# Reading a minibinder's interface with a Cohnella SbsA Ig-like domain-containing protein

The starting design is a helical minibinder of 94 residues that rests its second and third helices against strands and loops of its target, an SbsA Ig-like domain-containing protein from Cohnella.

Starting design: SEERERELAVIAREYRPEALRVARRARSQGDAFWAVAMLARQELSEALRAHERGRPDAEELLSSAVDLALDVFHVFPPKQVVRRREARARGEPQ

Target: MVANWDEWIKETNPQPDATDVPVDTLVSIIFHQDINRHTLNTRNILILDGSHGGTLISNRFLYRYDSDLKTLFIYLKDDADRFKPNNKIEIIVTGRISNYKNVKMGIPFHLIFTTR

Here is the predicted structure of the unmutated complex.
Amino acid sequence: MVANWDEWIKETNPQPDATDVPVDTLVSIIFHQDINRHTLNTRNILILDGSHGGTLISNRFLYRYDSDLKTLFIYLKDDADRFKPNNKIEIIVTGRISNYKNVKMGIPFHLIFTTR
Amino acid sequence: SEERERELAVIAREYRPEALRVARRARSQGDAFWAVAMLARQELSEALRAHERGRPDAEELLSSAVDLALDVFHVFPPKQVVRRREARARGEPQ
């Protein structure tokens, strides 16, 4: 049985391919099931500044998972920091994330949005 | 197991040259792919080193690195694969 990201990821903010996204948006990913929070880290979830040649910017973010909501929240570390305007942001949720039973998602999910 | 570790090490060595070829291509086409391909290359290299040093976590490192490399190709398929997928969507023979 092959895992499908659609069976794992219920909803994102911003939605995939969203444009005109506020530079202070809070990124969230809602899952259909509980995720092993230790797999929600900068090695398994990659954040890139797509307008500047795909620069990896994951280290600028904090990842917080709420198991009751099955939701990952991704915050900029510096509260005064924000996304660049008119910029493409790419987030790759790799198939290396695992659920509470340590079963891997097995296929990546690629979220792209563009800021206003 | 030692046999599984050897199989993973062979796979990891085969992905290192491919990651270099892919990195060169990504510089000409946009750099998100290059950034992630270089991470996969780095993880494969570390996993191979762990295997060569006989580290007890080498098998997990190799498996994890291979998973990332496969994810890179899934997210950023080569142009030949993209053209084949588009042709199939239109009903054209490959």
């Amino acid at each position: 049985m092959v895992a499908n990201w659609d069976e794992w990821i219920k909803e994102t903010n911003p939605q995939p391919d969203a444009t005109d996204v506020p530079v202070d948006t809070l990124v969230s990913i809602i899952f259909h099931q509980d995720i092993n929070r230790h797999t929600l880290n900068t090695r398994n979830i990659l954040i890139l500044d797509g307008s500047h040649g795909g620069t990896l910017i994951s280290n600028r973010f904090l990842y917080r998972y709420d198991s009751d909501l099955k939701t990952l929240f991704i915050y900029l570390k510096d509260d005064a920091d924000r996304f660049k305007p008119n910029n493409k942001i790419e987030i790759i949720v790799t198939g290396r994330i695992s659920n509470y039973k340590n079963v891997k998602m097995g296929i990546p999910f690629h979220l792209i949005f563009t800021t206003r | 197991s030692e046999e599984r570790e050897r199989e993973l090490a062979v796979i990891a060595r085969e992905y290192r040259p491919e990651a270099l070829r892919v990195a060169r291509r990504a510089r000409s086409q946009g750099d998100a792919f290059w950034a992630v391909a270089m991470l996969a290359r780095q993880e494969l290299s570390e996993a191979l080193r762990a295997h060569e040093r006989g580290r007890p976590d080498a098998e997990e490192l190799l498996s994890s690195a291979v998973d990332l490399a496969l994810d890179v190709f899934h997210v950023f398929p080569p142009k030949q694969v993209v053209r084949r997928r588009e042709a199939r969507a239109r009903g054209e023979p490959q």

On helix 2, binder V36 lies against target L46 and L48, binder L39 meets target L46 and L56, and binder E43 forms a salt bridge with target R96. At the start of that helix, binder D31 and A32 make backbone hydrogen bonds with target G53.

On helix 3, binder S64, D67 and L68 gather around target R96, and D67 also pairs with target K104. Binder D71 hydrogen-bonds to the backbone of target G95. Farther along, binder H74, V75 and F76 cover a patch formed by target I92, I107, P108 and H110.

All structures here are computed, so every effect on binding is a prediction and not a measurement. Each mutant carries substitutions in the binder and is compared with the baseline, the best design up to that point.

## 1. A32->P

What happens when A32->P puts a proline at the start of helix 2?

Prediction: The mutant ranks better and becomes the baseline. Binder A32 has a backbone hydrogen bond with target G53, whereas proline, which lacks an amide hydrogen, only grazes target L48, G53, G54 and E90.

Nearby, binder W34 gains a hydrogen bond to the target G53 backbone, and binder F33 and A35 gain contacts with target I92 and L56, respectively. Binder V75 and F76 lose target I92, and V75 also loses target P108. Proline often suits a helix's first turn, and the benefit may come from how its neighbors settle.

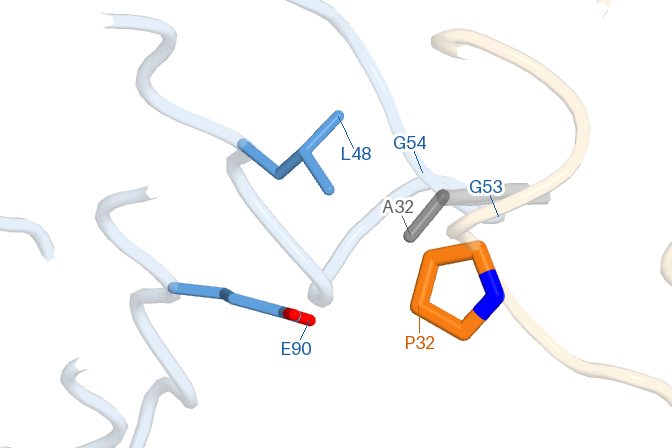
A32->P with target L48, G53, G54 and E90, showing the old side chain in gray, the new one in orange and target residues in blue. The close-ups each come from a single predicted structure, whose polar contacts are dashed; only those that persist from model to model count as bonds in the text.

## 2. E43->D

How does E43->D, which shortens an acidic side chain on helix 2, affect the design?

Prediction: Predicted affinity decreases sharply, so E43 stays. In the baseline, this glutamate forms salt bridges with target R43 and R96. With aspartate, the binder cannot be placed reliably on the target. The charge is unchanged, which suggests that glutamate's extra methylene is needed to reach the arginines.

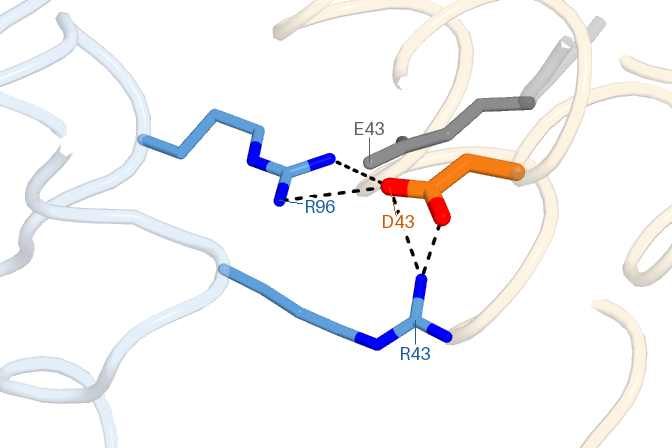
E43->D with target R43 and R96.

## 3. D67->L and D71->K

What follows from pairing D67->L with D71->K on helix 3?

Prediction: The mutant underperforms by a wide margin in silico and is dropped. Binder D67 normally lies against target R96 and pairs with target K104, while binder D71 touches target T94 and P108 and bonds to the G95 backbone. No dependable model of the new complex emerges. Removing two acids and adding a lysine probably suits this positively charged region poorly, though the two effects cannot be separated.

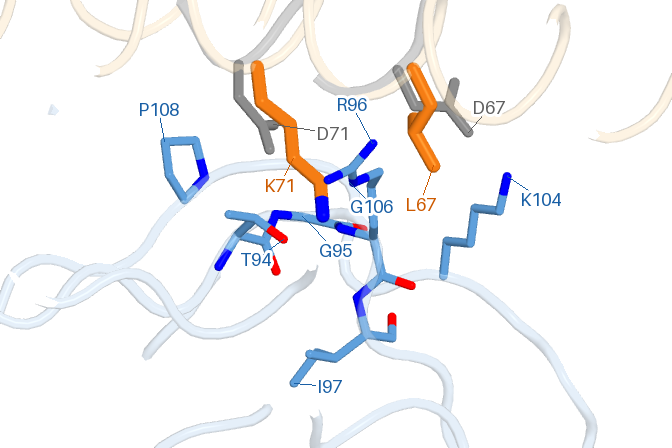
D67->L and D71->K, overlaid on the baseline pose, with target T94, G95, R96, I97, K104, G106 and P108.

## 4. L39->I and E43->D

How do two conservative substitutions on helix 2, L39->I and E43->D, fare together?

Prediction: Computed binding goes down steeply, and neither is kept. Binder L39 ordinarily nestles against target L46 and L56, and binder E43 bridges target R43 and R96, but this mutant's position is uncertain. E43->D alone already causes a large loss, so the result says little about isoleucine.

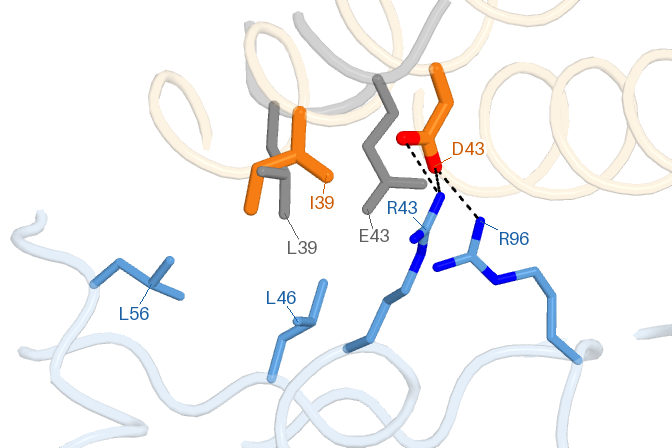
L39->I and E43->D with target R43, L46, L56 and R96.

## 5. L39->Q and D71->W

What is the effect of L39->Q on helix 2 combined with D71->W on helix 3?

Prediction: This mutant ranks far worse, and the baseline stands. There is no trustworthy pose from which to read new contacts. Glutamine brings a polar group to where binder L39 meets target L46 and L56, and tryptophan puts a bulky ring where binder D71 bonds to target G95. Either mismatch could account for the loss.

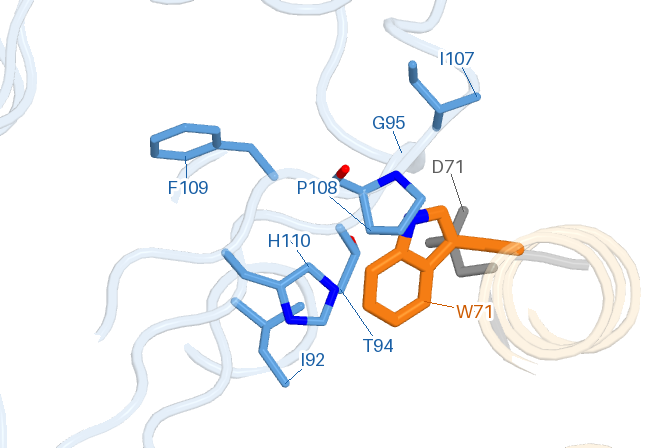
D71->W, overlaid on the baseline pose, with target I92, T94, G95, I107, P108, F109 and H110.

## 6. S64->Y

What does an aromatic ring on helix 3 do in S64->Y?

Prediction: Predicted affinity decreases greatly, so serine remains. Binder S64 hydrogen-bonds to target R96 through both its backbone and its side chain. The tyrosine mutant finds no convincing placement. It still has a hydroxyl, but its large ring may be hard to fit beside the arginine.

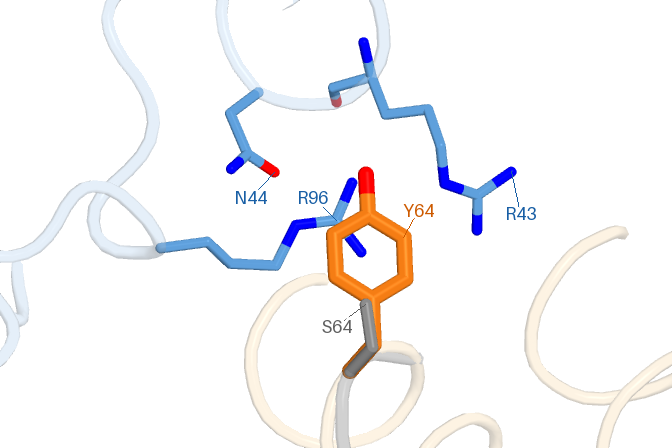
S64->Y, overlaid on the baseline pose, with target R43, N44 and R96.

## 7. S64->D

How does the same position respond to an acid, S64->D?

Prediction: The mutant ranks about the same and is not adopted. Binder D64 keeps the backbone hydrogen bond to target R96 and exchanges serine's side-chain bond for a salt bridge with target R43. The trade appears roughly even. Set beside tyrosine, it suggests that a small polar residue fits here.

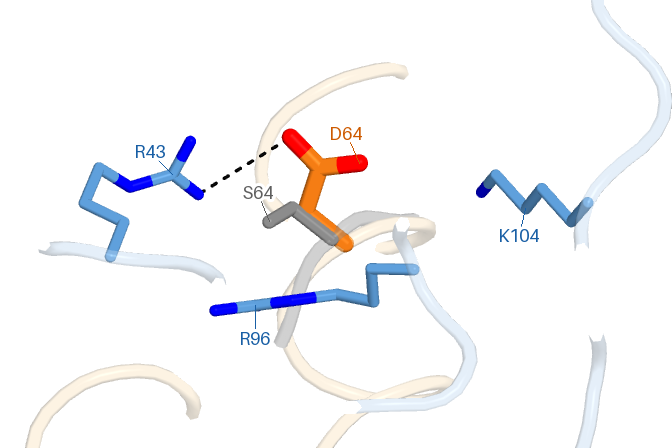
S64->D with target R43, R96 and K104.

## 8. S64->T and D71->L

Where does a mutant with S64->T and D71->L on helix 3 rank?

Prediction: It ranks far worse and is set aside, with its contacts unresolved. Threonine adds a methyl branch where binder S64 bonds to target R96. Leucine resembles binder D71 in shape, but its side chain cannot hydrogen-bond to target G95. Crowding, the missing bond or both may be responsible.

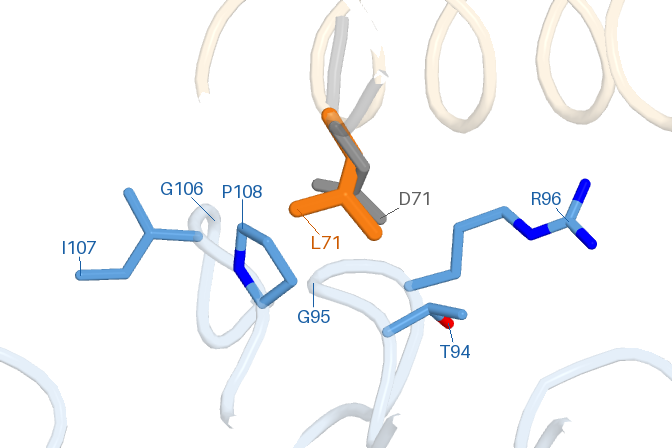
D71->L, overlaid on the baseline pose, with target T94, G95, R96, G106, I107 and P108.

## 9. E43->L and D71->N

What happens when E43->L and D71->N replace an acid on each contacting helix?

Prediction: Computed binding goes down a long way, and both acids stay. The mutant has no well-defined binding mode. Leucine cannot reproduce binder E43's salt bridges to target R43 and R96, which might be explanation enough. Asparagine could in principle keep binder D71's bond to target G95, but its own effect is not isolated.

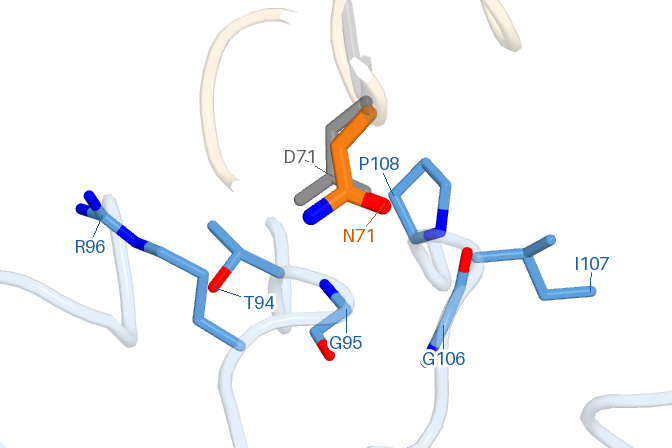
D71->N, overlaid on the baseline pose, with target T94, G95, R96, G106, I107 and P108.

## 10. F33->L and V75->I

How does the design respond to F33->L on helix 2 together with V75->I on helix 3?

Prediction: The mutant outperforms the baseline in silico, and both substitutions carry forward alongside P32. Binder F33 lies against target I92 and H110, while the smaller L33 only brushes I92. Binder V75 contacts target H110, while I75 settles against target I92 and P108. Isoleucine's extra carbon may fill this hydrophobic patch better, but the gain can only be assigned to the pair.

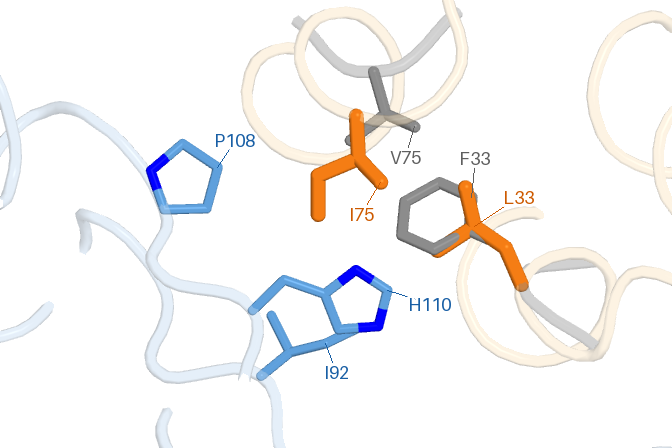
F33->L and V75->I with target I92, P108 and H110.

## 11. L68->F and H74->Y

What comes of enlarging two helix 3 side chains with L68->F and H74->Y?

Prediction: Predicted affinity decreases steeply, and the pair is discarded. Binder L68 rests on target R96, and F68 additionally reaches target L46 and T94. Binder Y74 touches target I107 and P108, as histidine does. These contacts do not explain the loss, and they show that touching more of the target need not improve a design.

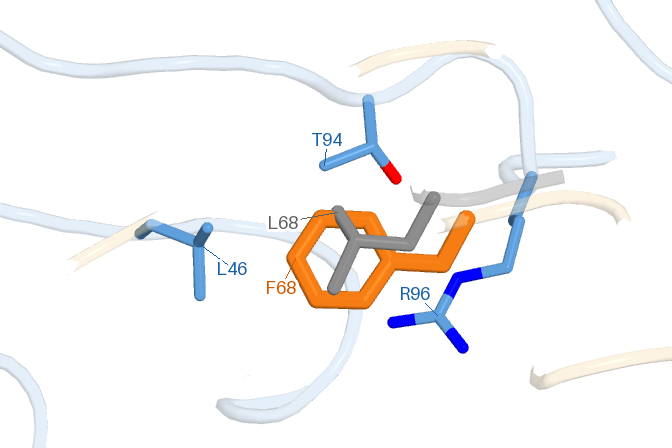
L68->F with target L46, T94 and R96.

## 12. H74->Y

What does H74->Y do by itself?

Prediction: Computed binding is essentially unchanged, and the baseline keeps histidine. Binder H74 contacts target I107 and P108, while Y74 retains only P108. Because tyrosine is tolerated alone, the previous loss probably stems from L68->F, by itself or in combination. Phenylalanine may disturb the polar network around target R96.

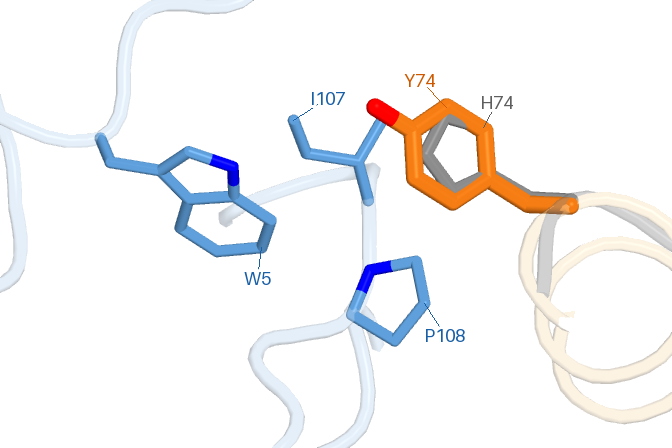
H74->Y with target W5, I107 and P108.

## 13. V82->K

How does adding a positive charge to helix 4 with V82->K affect the ranking?

Prediction: The mutant ranks about level with the baseline and is not retained. Neither valine nor lysine at binder position 82 makes a lasting contact with the target, which probably explains the indifference.

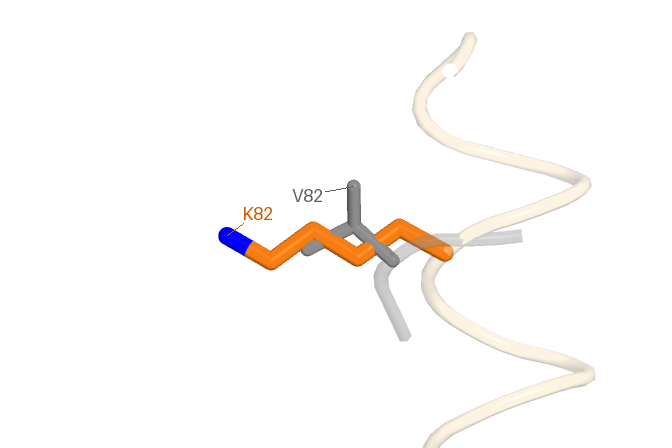
V82->K, with no target residue near enough to draw.

## 14. R55->D

What results from reversing a charge in a binder loop with R55->D?

Prediction: Predicted affinity holds roughly steady, and R55 stays. Neither the arginine nor the aspartate consistently touches the target. Although the target site has several basic residues, extra negative charge away from them seems to offer little.

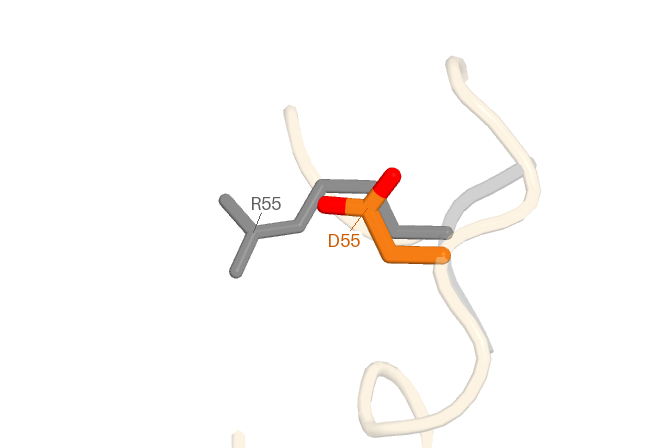
R55->D, with no target residue within drawing distance.

## 15. I75->T

What happens on helix 3 when I75->T swaps one beta-branched residue for another?

Prediction: The mutant underperforms heavily in silico, so isoleucine is retained. Binder I75 sits against target I92 and P108. Threonine leaves both, and instead touches and hydrogen-bonds to target H110. The new polar bond apparently cannot make up for the lost hydrophobic packing.

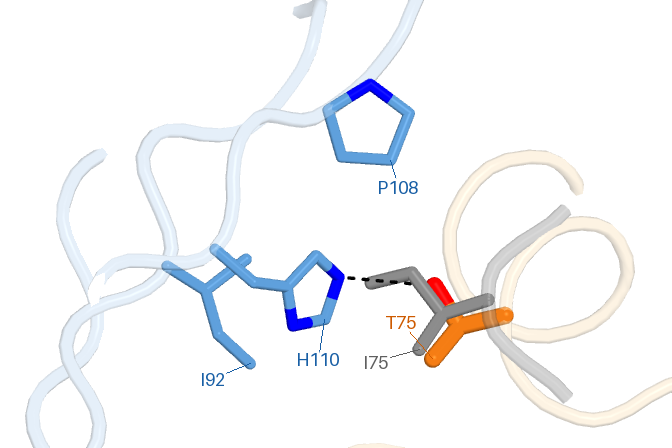
I75->T with target I92, P108 and H110.

## 16. W34->N

How does helix 2 take the change from a large ring to a small amide, W34->N?

Prediction: The mutant performs much like the baseline in silico and does not replace it. Binder W34 and N34 both hydrogen-bond to the backbone of target G53. Each side chain offers an NH donor, and tryptophan's bulk appears unnecessary here.

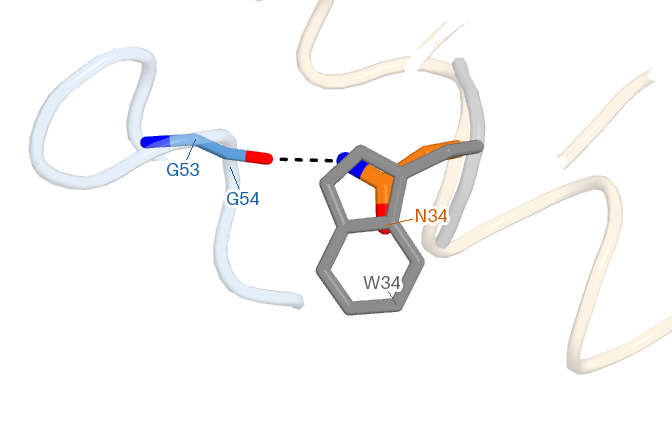
W34->N with target G53 and G54.

## 17. R55->D and V82->K

What is the combined effect of R55->D in the loop and V82->K on helix 4?

Prediction: Computed binding stays about where it is, and the baseline is unchanged. Neither binder position has a persistent target contact before or after, consistent with the two single mutants.

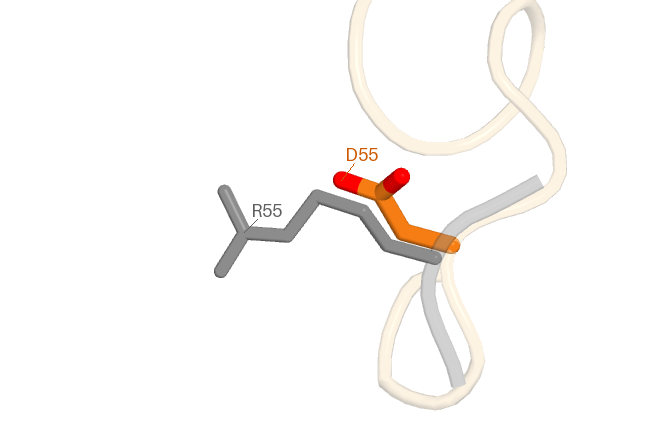
R55->D, with no target residue close enough to show.

## The resulting design

The best design overall carries A32->P, F33->L and V75->I. It ranks far better than the start, and its interface is predicted with confidence.

Final sequence: SEERERELAVIAREYRPEALRVARRARSQGDPLWAVAMLARQELSEALRAHERGRPDAEELLSSAVDLALDVFHIFPPKQVVRRREARARGEPQ

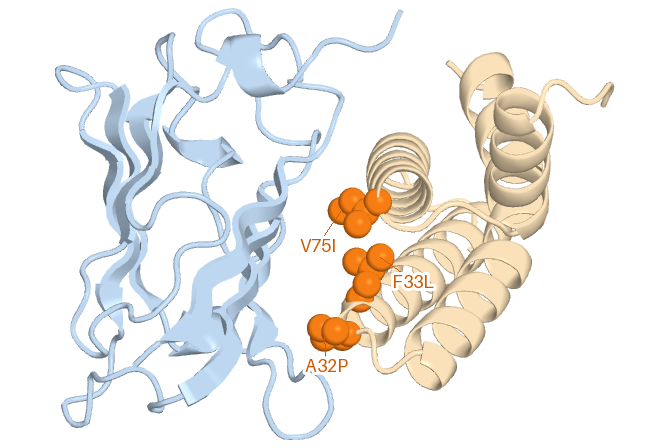
The whole final complex, with the target in pale blue, the binder in pale orange and side chains that differ from the start as orange spheres.

## What this target wants from a binder

The predictions favor well-placed acidic and small polar side chains facing target R43, R96 and K104. Binder position 43 does best with glutamate's reach, and position 64 accepts serine or aspartate. Binder D67 pairs with target K104, and binder D71 bonds to target G95. Keeping both aspartates is prudent, although they are only ever changed alongside another residue.

The predictions also favor medium-sized aliphatic side chains: binder V36 and L39 over target L46, binder L68 against target R96, and binder I75 on target I92 and P108. Of these, V36 is untested and L39 is never varied alone. At the start of binder helix 2, proline is favored at position 32, L33 does well in company with I75, and position 34 takes either tryptophan or asparagine. Binder position 74 tolerates tyrosine, and positions 55 and 82 accept the charge changes tried.

The modelled results argue against shortening binder E43, placing aromatic bulk at position 64 or probably 68, stripping acids from the interface, and making position 75 polar.